Engineer: The target is the ascorbate-specific PTS system EIIA component from Bacillota: MKEVISINNIKVNVNVKDWREAIEAAGNILLQNGNIKKKYIDDMVKAVVSMGPYMVITPGFALAHAKPSSDVLENSVSLITLKNPVKFGSINDPVNVVLCIACVDNISHINVLKAVAEKLMIEEMIAKIALCQSVEEVYSLING

The starting nanobody, numbered sequentially, is: EVQLVESGGGLVQAGGSLRLSCVASGIDFVLLTQAWYRQPPGNERDWVATIGIRNTEYADSVKGRFTVSRDNAKNTLYLQMNSLEPEDTATYYCWDYLLHIWGQGTLVTVSS

Computed backbone of the complex, before any changes:
Amino acid sequence: MKEVISINNIKVNVNVKDWREAIEAAGNILLQNGNIKKKYIDDMVKAVVSMGPYMVITPGFALAHAKPSSDVLENSVSLITLKNPVKFGSINDPVNVVLCIACVDNISHINVLKAVAEKLMIEEMIAKIALCQSVEEVYSLING
Amino acid sequence: EVQLVESGGGLVQAGGSLRLSCVASGIDFVLLTQAWYRQPPGNERDWVATIGIRNTEYADSVKGRFTVSRDNAKNTLYLQMNSLEPEDTATYYCWDYLLHIWGQGTLVTVSS
């Protein structure tokens, strides 16, 4: 099975104060790797402000993303787990796992969404990821 | 190309019912988080209902009268609207949160 997420794009037990910092932390992994420009992170935050906490799609899990754009330089995925869960204002709060998706175009976006959804719809997957204490544990769960 | 297409709108008398449909085309996977919005004449687009993986949420103005549902085998989102009131008159739009796309809308007119 093809790797869903690179081990270098996973961080565990990240400290953040609120949902905005959670999105920024997940996005900064991609920014630091040169996969996106800063504006893509800003666009993700703006989407929550304008549309509400739609990206919290199941208990404990936010799928941070924005529309594909020229601010995405390379298709990429990051994942963080949070030391202290944060609230987005969703019925699915609190959130302790954030996965960020960045895609260069709509076709890539649909394909990446499909791959991520297939893994995350596995029963208990989010809860298992949230309990991981190491990057390697998360990597094995998602890519195994 | 991914599109959302609404249907089922029309003219109905107060107290009546309508069922709206939103068909997603151009995809081969299960849709996860979708919503219905409506835009009354001369007003802003208002949230009506959201359906996620495991839950549904409704605006207070429609609770008990409207039911959102989804048939993933058909990639179709539904809005069952009962006990319609003139204030429900609006163009109804479906929205996919993850794909960031809107449908074109279907007009519902509720006469007194």
């Amino acid at each position: 099975m093809k790797e869903v997420i690179s081990i270098n794009n996973i961080k565990v037990n990240v400290n953040v104060k609120d949902w905005r910092e959670a999105i920024e932390a997940a996005g900064n992994i991609l920014l630091q790797n040169g996969n996106i420009k800063k504006k893509y992170i800003d666009d993700m935050v703006k989407a929550v402000v304008s549309m509400g906490p739609y990206m919290v799609i199941t208990p404990g899990f936010a799928l941070a993303h924005a529309k594909p754009s020229s601010d995405v330089l390379e298709n990429s995925v990051s994942l963080i787990t949070l030391k202290n869960p944060v609230k987005f204002g969703s019925i699915n709060d609190p959130v302790n796992v954030v996965l960020c998706i960045a895609c260069v175009d709509n076709i890539s976006h649909i394909n990446v969404l499909k791959a991520v959804a297939e893994k995350l719809m596995i029963e208990e997957m989010i809860a298992k990821i949230a309990l991981c204490q190491s990057v390697e544990e998360v990597y094995s769960l998602i890519n195994g | 190309e991914v599109q959302l297409v609404e249907s089922g709108g029309g003219l109905v008398q107060a107290g009546g019912s309508l069922r709206l449909s939103c068909v997603a085309s151009g995809i081969d996977f299960v849709l996860l988080t979708q919503a219905w919005y409506r835009q009354p004449p001369g007003n802003e687009r208002d949230w009506v209902a959201t359906i996620g993986i495991r839950n549904t949420e409704y605006a207070d103005s429609v609770k008990g009268r409207f039911t959102v549902s989804r048939d993933n085998a058909k990639n179709t989102l539904y809005l069952q609207m009962n006990s319609l009131e003139p204030e429900d008159t609006a163009t109804y739009y479906c929205w996919d949160y993850l794909l960031h796309i809107w449908g074109q809308g279907t007009l519902v007119t509720v006469s007194s």

Analyst: Every structure and change in binding here is a prediction, not a measurement.

Engineer: Would the nanobody's D28E mutant bind more weakly than the starting design, or more strongly?

Analyst: Probably neither; the predictions are roughly equal. Either acidic side chain in CDR1 forms a salt bridge with target K114, so the extra length seems to matter little. D28 stays.

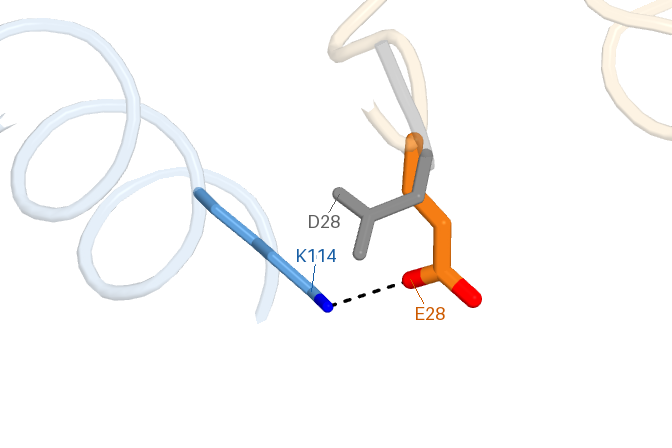
D28E beside target K114, with the old side chain gray, the new one orange and target residues blue. Here and below, any dashes link polar atoms that lie close in one sampled model; some don't hold up in repeat predictions, and the text doesn't count them.

Engineer: Tighter or looser binding after H100F in CDR3?

Analyst: Tighter, as modelled, making this the best design so far. Phenylalanine gives up histidine's hydrogen bond to target H65 but still rests against H65, A66 and K67. A nonpolar ring apparently suits this patch better.

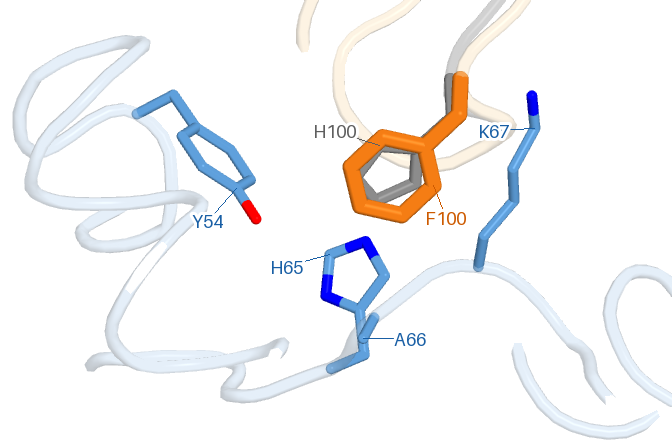
H100F with target Y54, H65, A66 and K67.

Engineer: Does adding T33V in CDR1 reduce affinity?

Analyst: No, predicted affinity increases, and it is kept. Threonine only grazes target Y54 and I57, whereas valine settles against I57. Replacing a hydroxyl with a methyl probably matches that hydrophobic neighbor better.

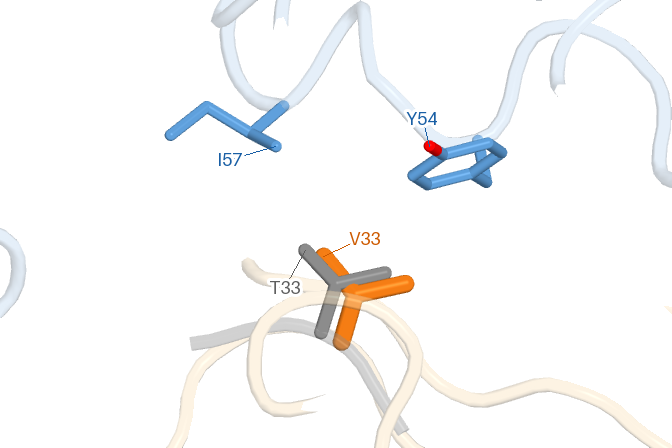
T33V with target Y54 and I57.

Engineer: Are L32V and L98I together bad news for binding?

Analyst: Neither good nor bad in the prediction, so neither is kept. Binder V32 gains contact with target M121. In CDR3, I98 retains backbone hydrogen bonds to target H65 and H109 but loses packing against Y54 and H65. These changes may offset each other.

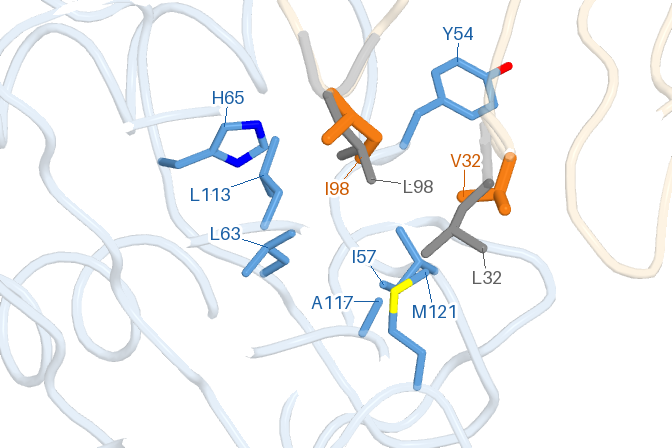
L32V and L98I with target Y54, I57, L63, H65, L113, A117 and M121.

Engineer: Is the mutant with I53K, Y97I and L99R a stronger binder?

Analyst: No, it is predicted to be weaker and is dropped. In CDR2, K53 trades packing against target I57 for a hydrogen bond to the M121 backbone. In CDR3, I97 loses target M51, and R99 no longer nestles against target I110 and L113. Lost hydrophobic contact may be responsible, though the salt bridge to target K114 also disappears.

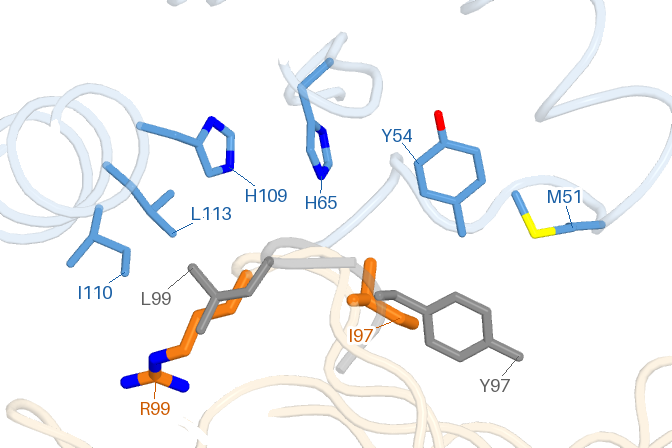
Y97I and L99R with target M51, Y54, H65, H109, I110 and L113.

Engineer: Is combining V30I, R54V and L98M deleterious to binding?

Analyst: No, it is computed to be advantageous, and all three carry forward. Flexible M98 reaches target I57 instead of L63 and L113, preserving its backbone hydrogen bonds. Binder V54 loses arginine's hydrogen bond to target T58, which binder I53 now touches. Binder position 30 has no lasting contact before or after. No single substitution can be credited.

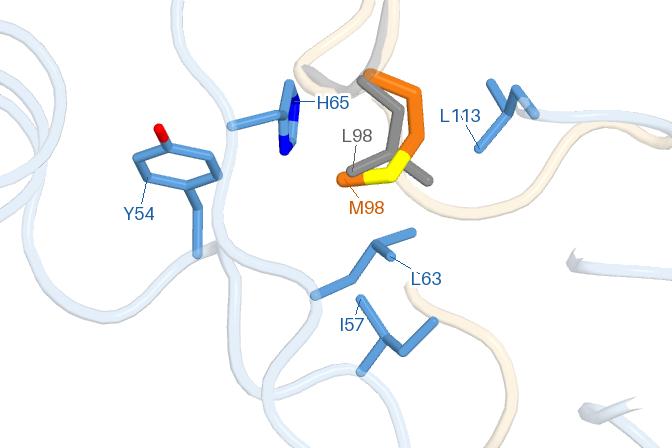
L98M with target Y54, I57, L63, H65 and L113.

Engineer: Would the Y97P mutant bind more weakly than the best design so far, or more strongly?

Analyst: More strongly, the prediction suggests, so it is kept. Proline loses target M51 but retains contact with Y54 and the backbone hydrogen bond to H65. Binder V33 and A35 now meet target Y54, and binder Y37 meets target M51. The smaller, rigid residue may let its neighbors close in.

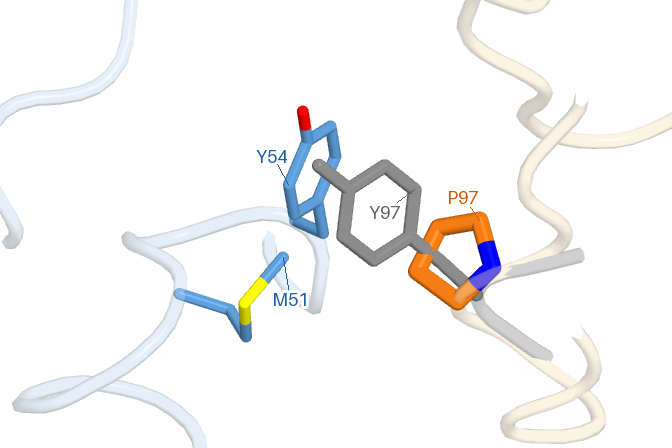
Y97P with target M51 and Y54.

Engineer: Tighter or looser after F100Q?

Analyst: Much looser, as predicted, so F100 stays. Its ring spans target A47, H65, A66 and K67, while glutamine holds only K67. A new backbone hydrogen bond there apparently cannot replace the broad aromatic contact.

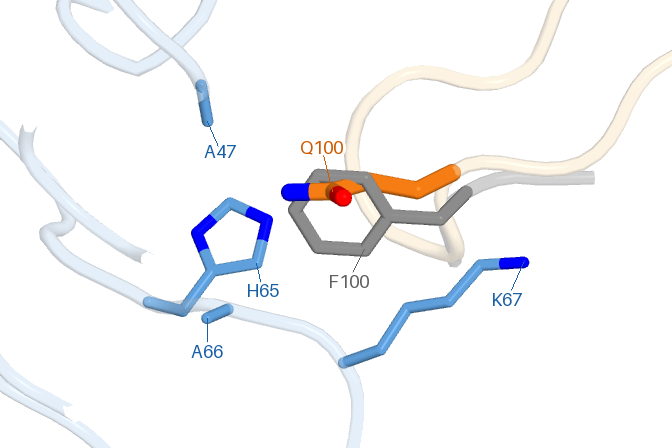
F100Q with target A47, H65, A66 and K67.

Engineer: Do I27E and I53V reduce affinity?

Analyst: No, computed affinity seems steady, and the pair is not adopted. In CDR1, E27 lets go of target I110. The shorter V53 keeps target T58 but loses I57 and M121. New contacts, including binder V54 with target P59, may compensate.

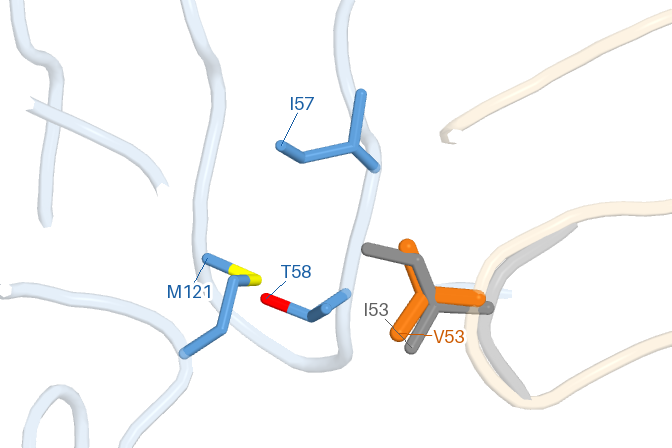
I53V with target I57, T58 and M121.

Engineer: Are I27F and L32S bad news for binding?

Analyst: Yes, very bad news in the prediction, and both are discarded. Bulkier F27 only brushes target I110, and small, polar S32 makes no stable contact. The salt bridge to target K114 goes, as does packing of binder V33 and A35 against target Y54. CDR1 may be shifting, through either substitution or both.

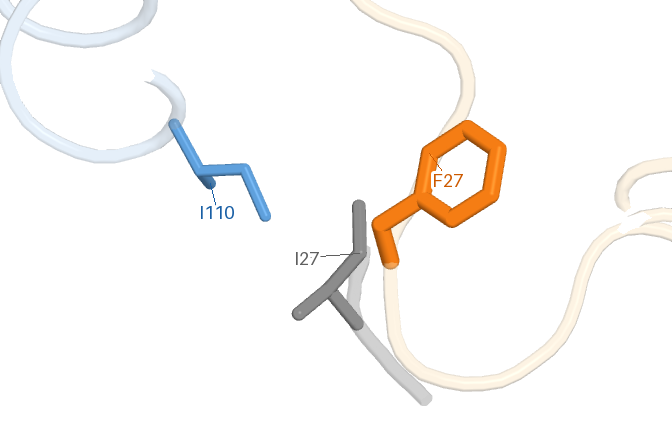
I27F with target I110.

Engineer: Is the mutant with I27E and L31P a stronger binder?

Analyst: Yes, it is predicted to be stronger and becomes the best design so far. Neither new residue holds a contact with the target. As in the earlier I27E mutant, target I110 is released and binder V54 meets target P59, so contacts do not explain the gain. Proline might favor a useful loop shape, but its effect is not isolated.

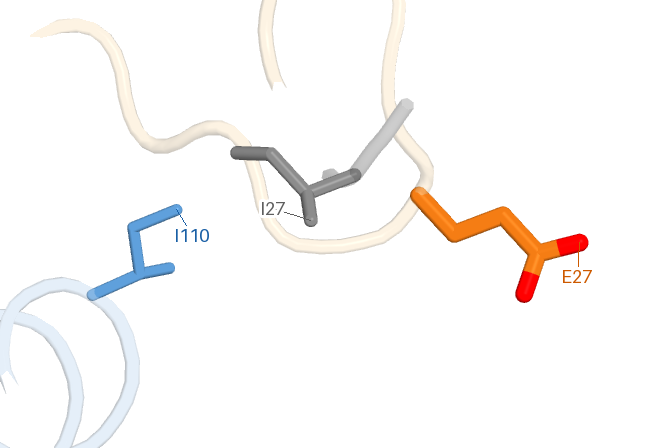
I27E with target I110.

Engineer: Is W95R in CDR3 deleterious to binding?

Analyst: Yes, deleterious as modelled, so W95 remains. Tryptophan lies against target M51 and Y54, while arginine keeps only M51. Binder V33, A35 and Y37 also lose packing there, suggesting that the broad ring supports a cluster that a charged chain cannot.

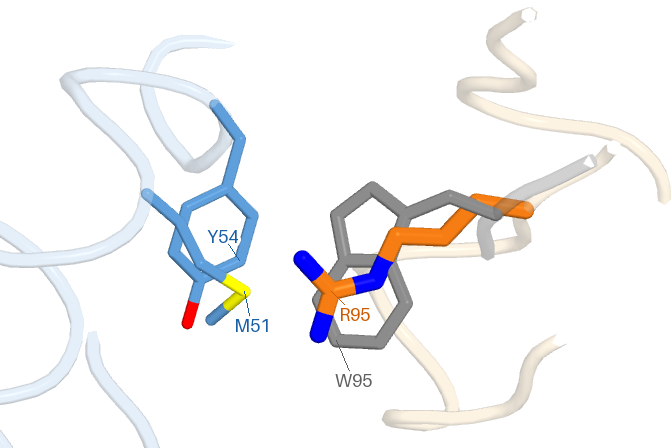
W95R with target M51 and Y54.

Engineer: Would N55F in CDR2 make binding weaker or stronger?

Analyst: Weaker is the expectation, so N55 stays. Asparagine touches target I91 and hydrogen-bonds to N92. Phenylalanine touches both but cannot form that bond, which probably accounts for the loss.

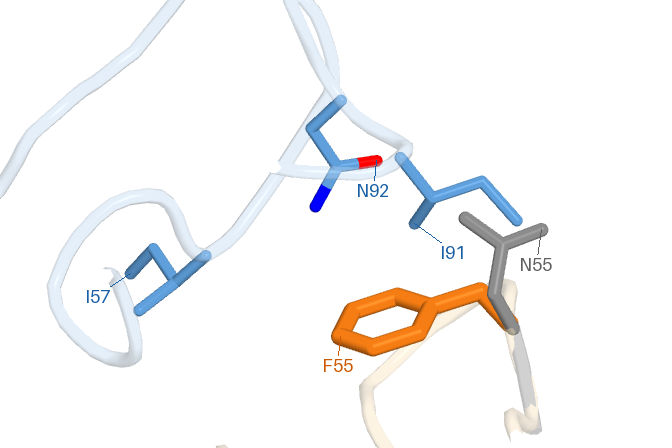
N55F with target I57, I91 and N92.

Engineer: Tighter or looser after V33Y with N55H?

Analyst: Far looser in the prediction, and neither is kept. Binder Y33 still contacts target Y54 and I57, but binder A35 and Y37 lose their hold on that tyrosine, perhaps through crowding. Binder H55 reaches target P59 but lacks the hydrogen bond to N92. Either substitution could contribute.

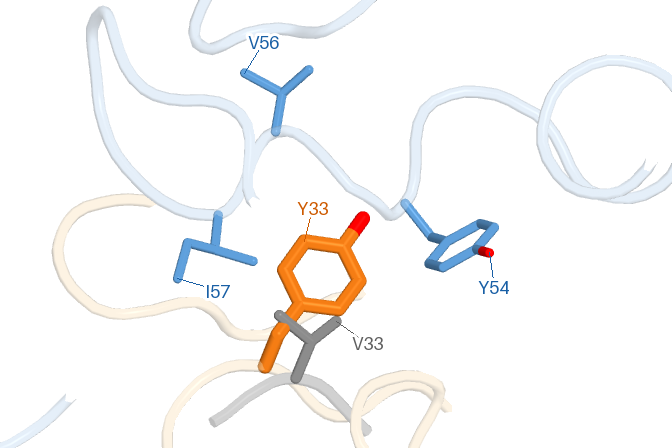
V33Y with target Y54, V56 and I57.

Engineer: Do V54N, E57L and F100Y reduce affinity?

Analyst: Yes, predicted affinity decreases, so all are dropped. Binder N54 hydrogen-bonds to target N92, and binder Y100 to target Y54. However, N54 gives up target P59, binder L57 loses target I91, and packing around target M51 and Y54 thins. The new bonds apparently do not repay those losses.

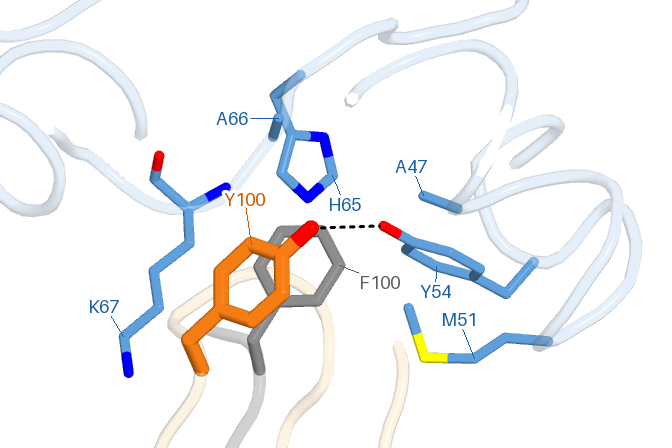
F100Y with target A47, M51, Y54, H65, A66 and K67.

Engineer: Which design is best overall?

Analyst: The one carrying I27E, V30I, L31P, T33V, R54V, Y97P, L98M and H100F, which is predicted to bind far better than the start: EVQLVESGGGLVQAGGSLRLSCVASGEDFIPLVQAWYRQPPGNERDWVATIGIVNTEYADSVKGRFTVSRDNAKNTLYLQMNSLEPEDTATYYCWDPMLFIWGQGTLVTVSS

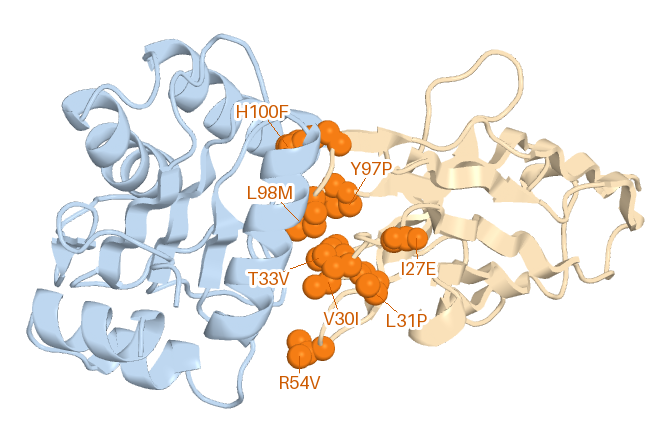
The final complex, with the target pale blue, the binder pale orange and side chains that differ from the start as orange spheres.

Engineer: What does this target want from a binder?

Analyst: The predictions favor close hydrophobic packing around target M51, Y54 and I57, supplied by the binder's compact V33, A35 and P97 alongside aromatic Y37 and W95. They also favor a nonpolar ring at binder position 100, against target H65 through K67. Binder I53 and M98 add contact with target I57, though their individual value is uncertain.

The favored designs keep several polar anchors: an acid at binder position 28 for target K114, binder N55 for target N92, and CDR3 backbone hydrogen bonds to target H65 and H109.

The predictions disfavor arginine at binder position 95, glutamine at 100 and phenylalanine at 55. Large rings at 27 or 33 and positive charges at 53 or 99 also look risky, although that evidence comes only from combined substitutions.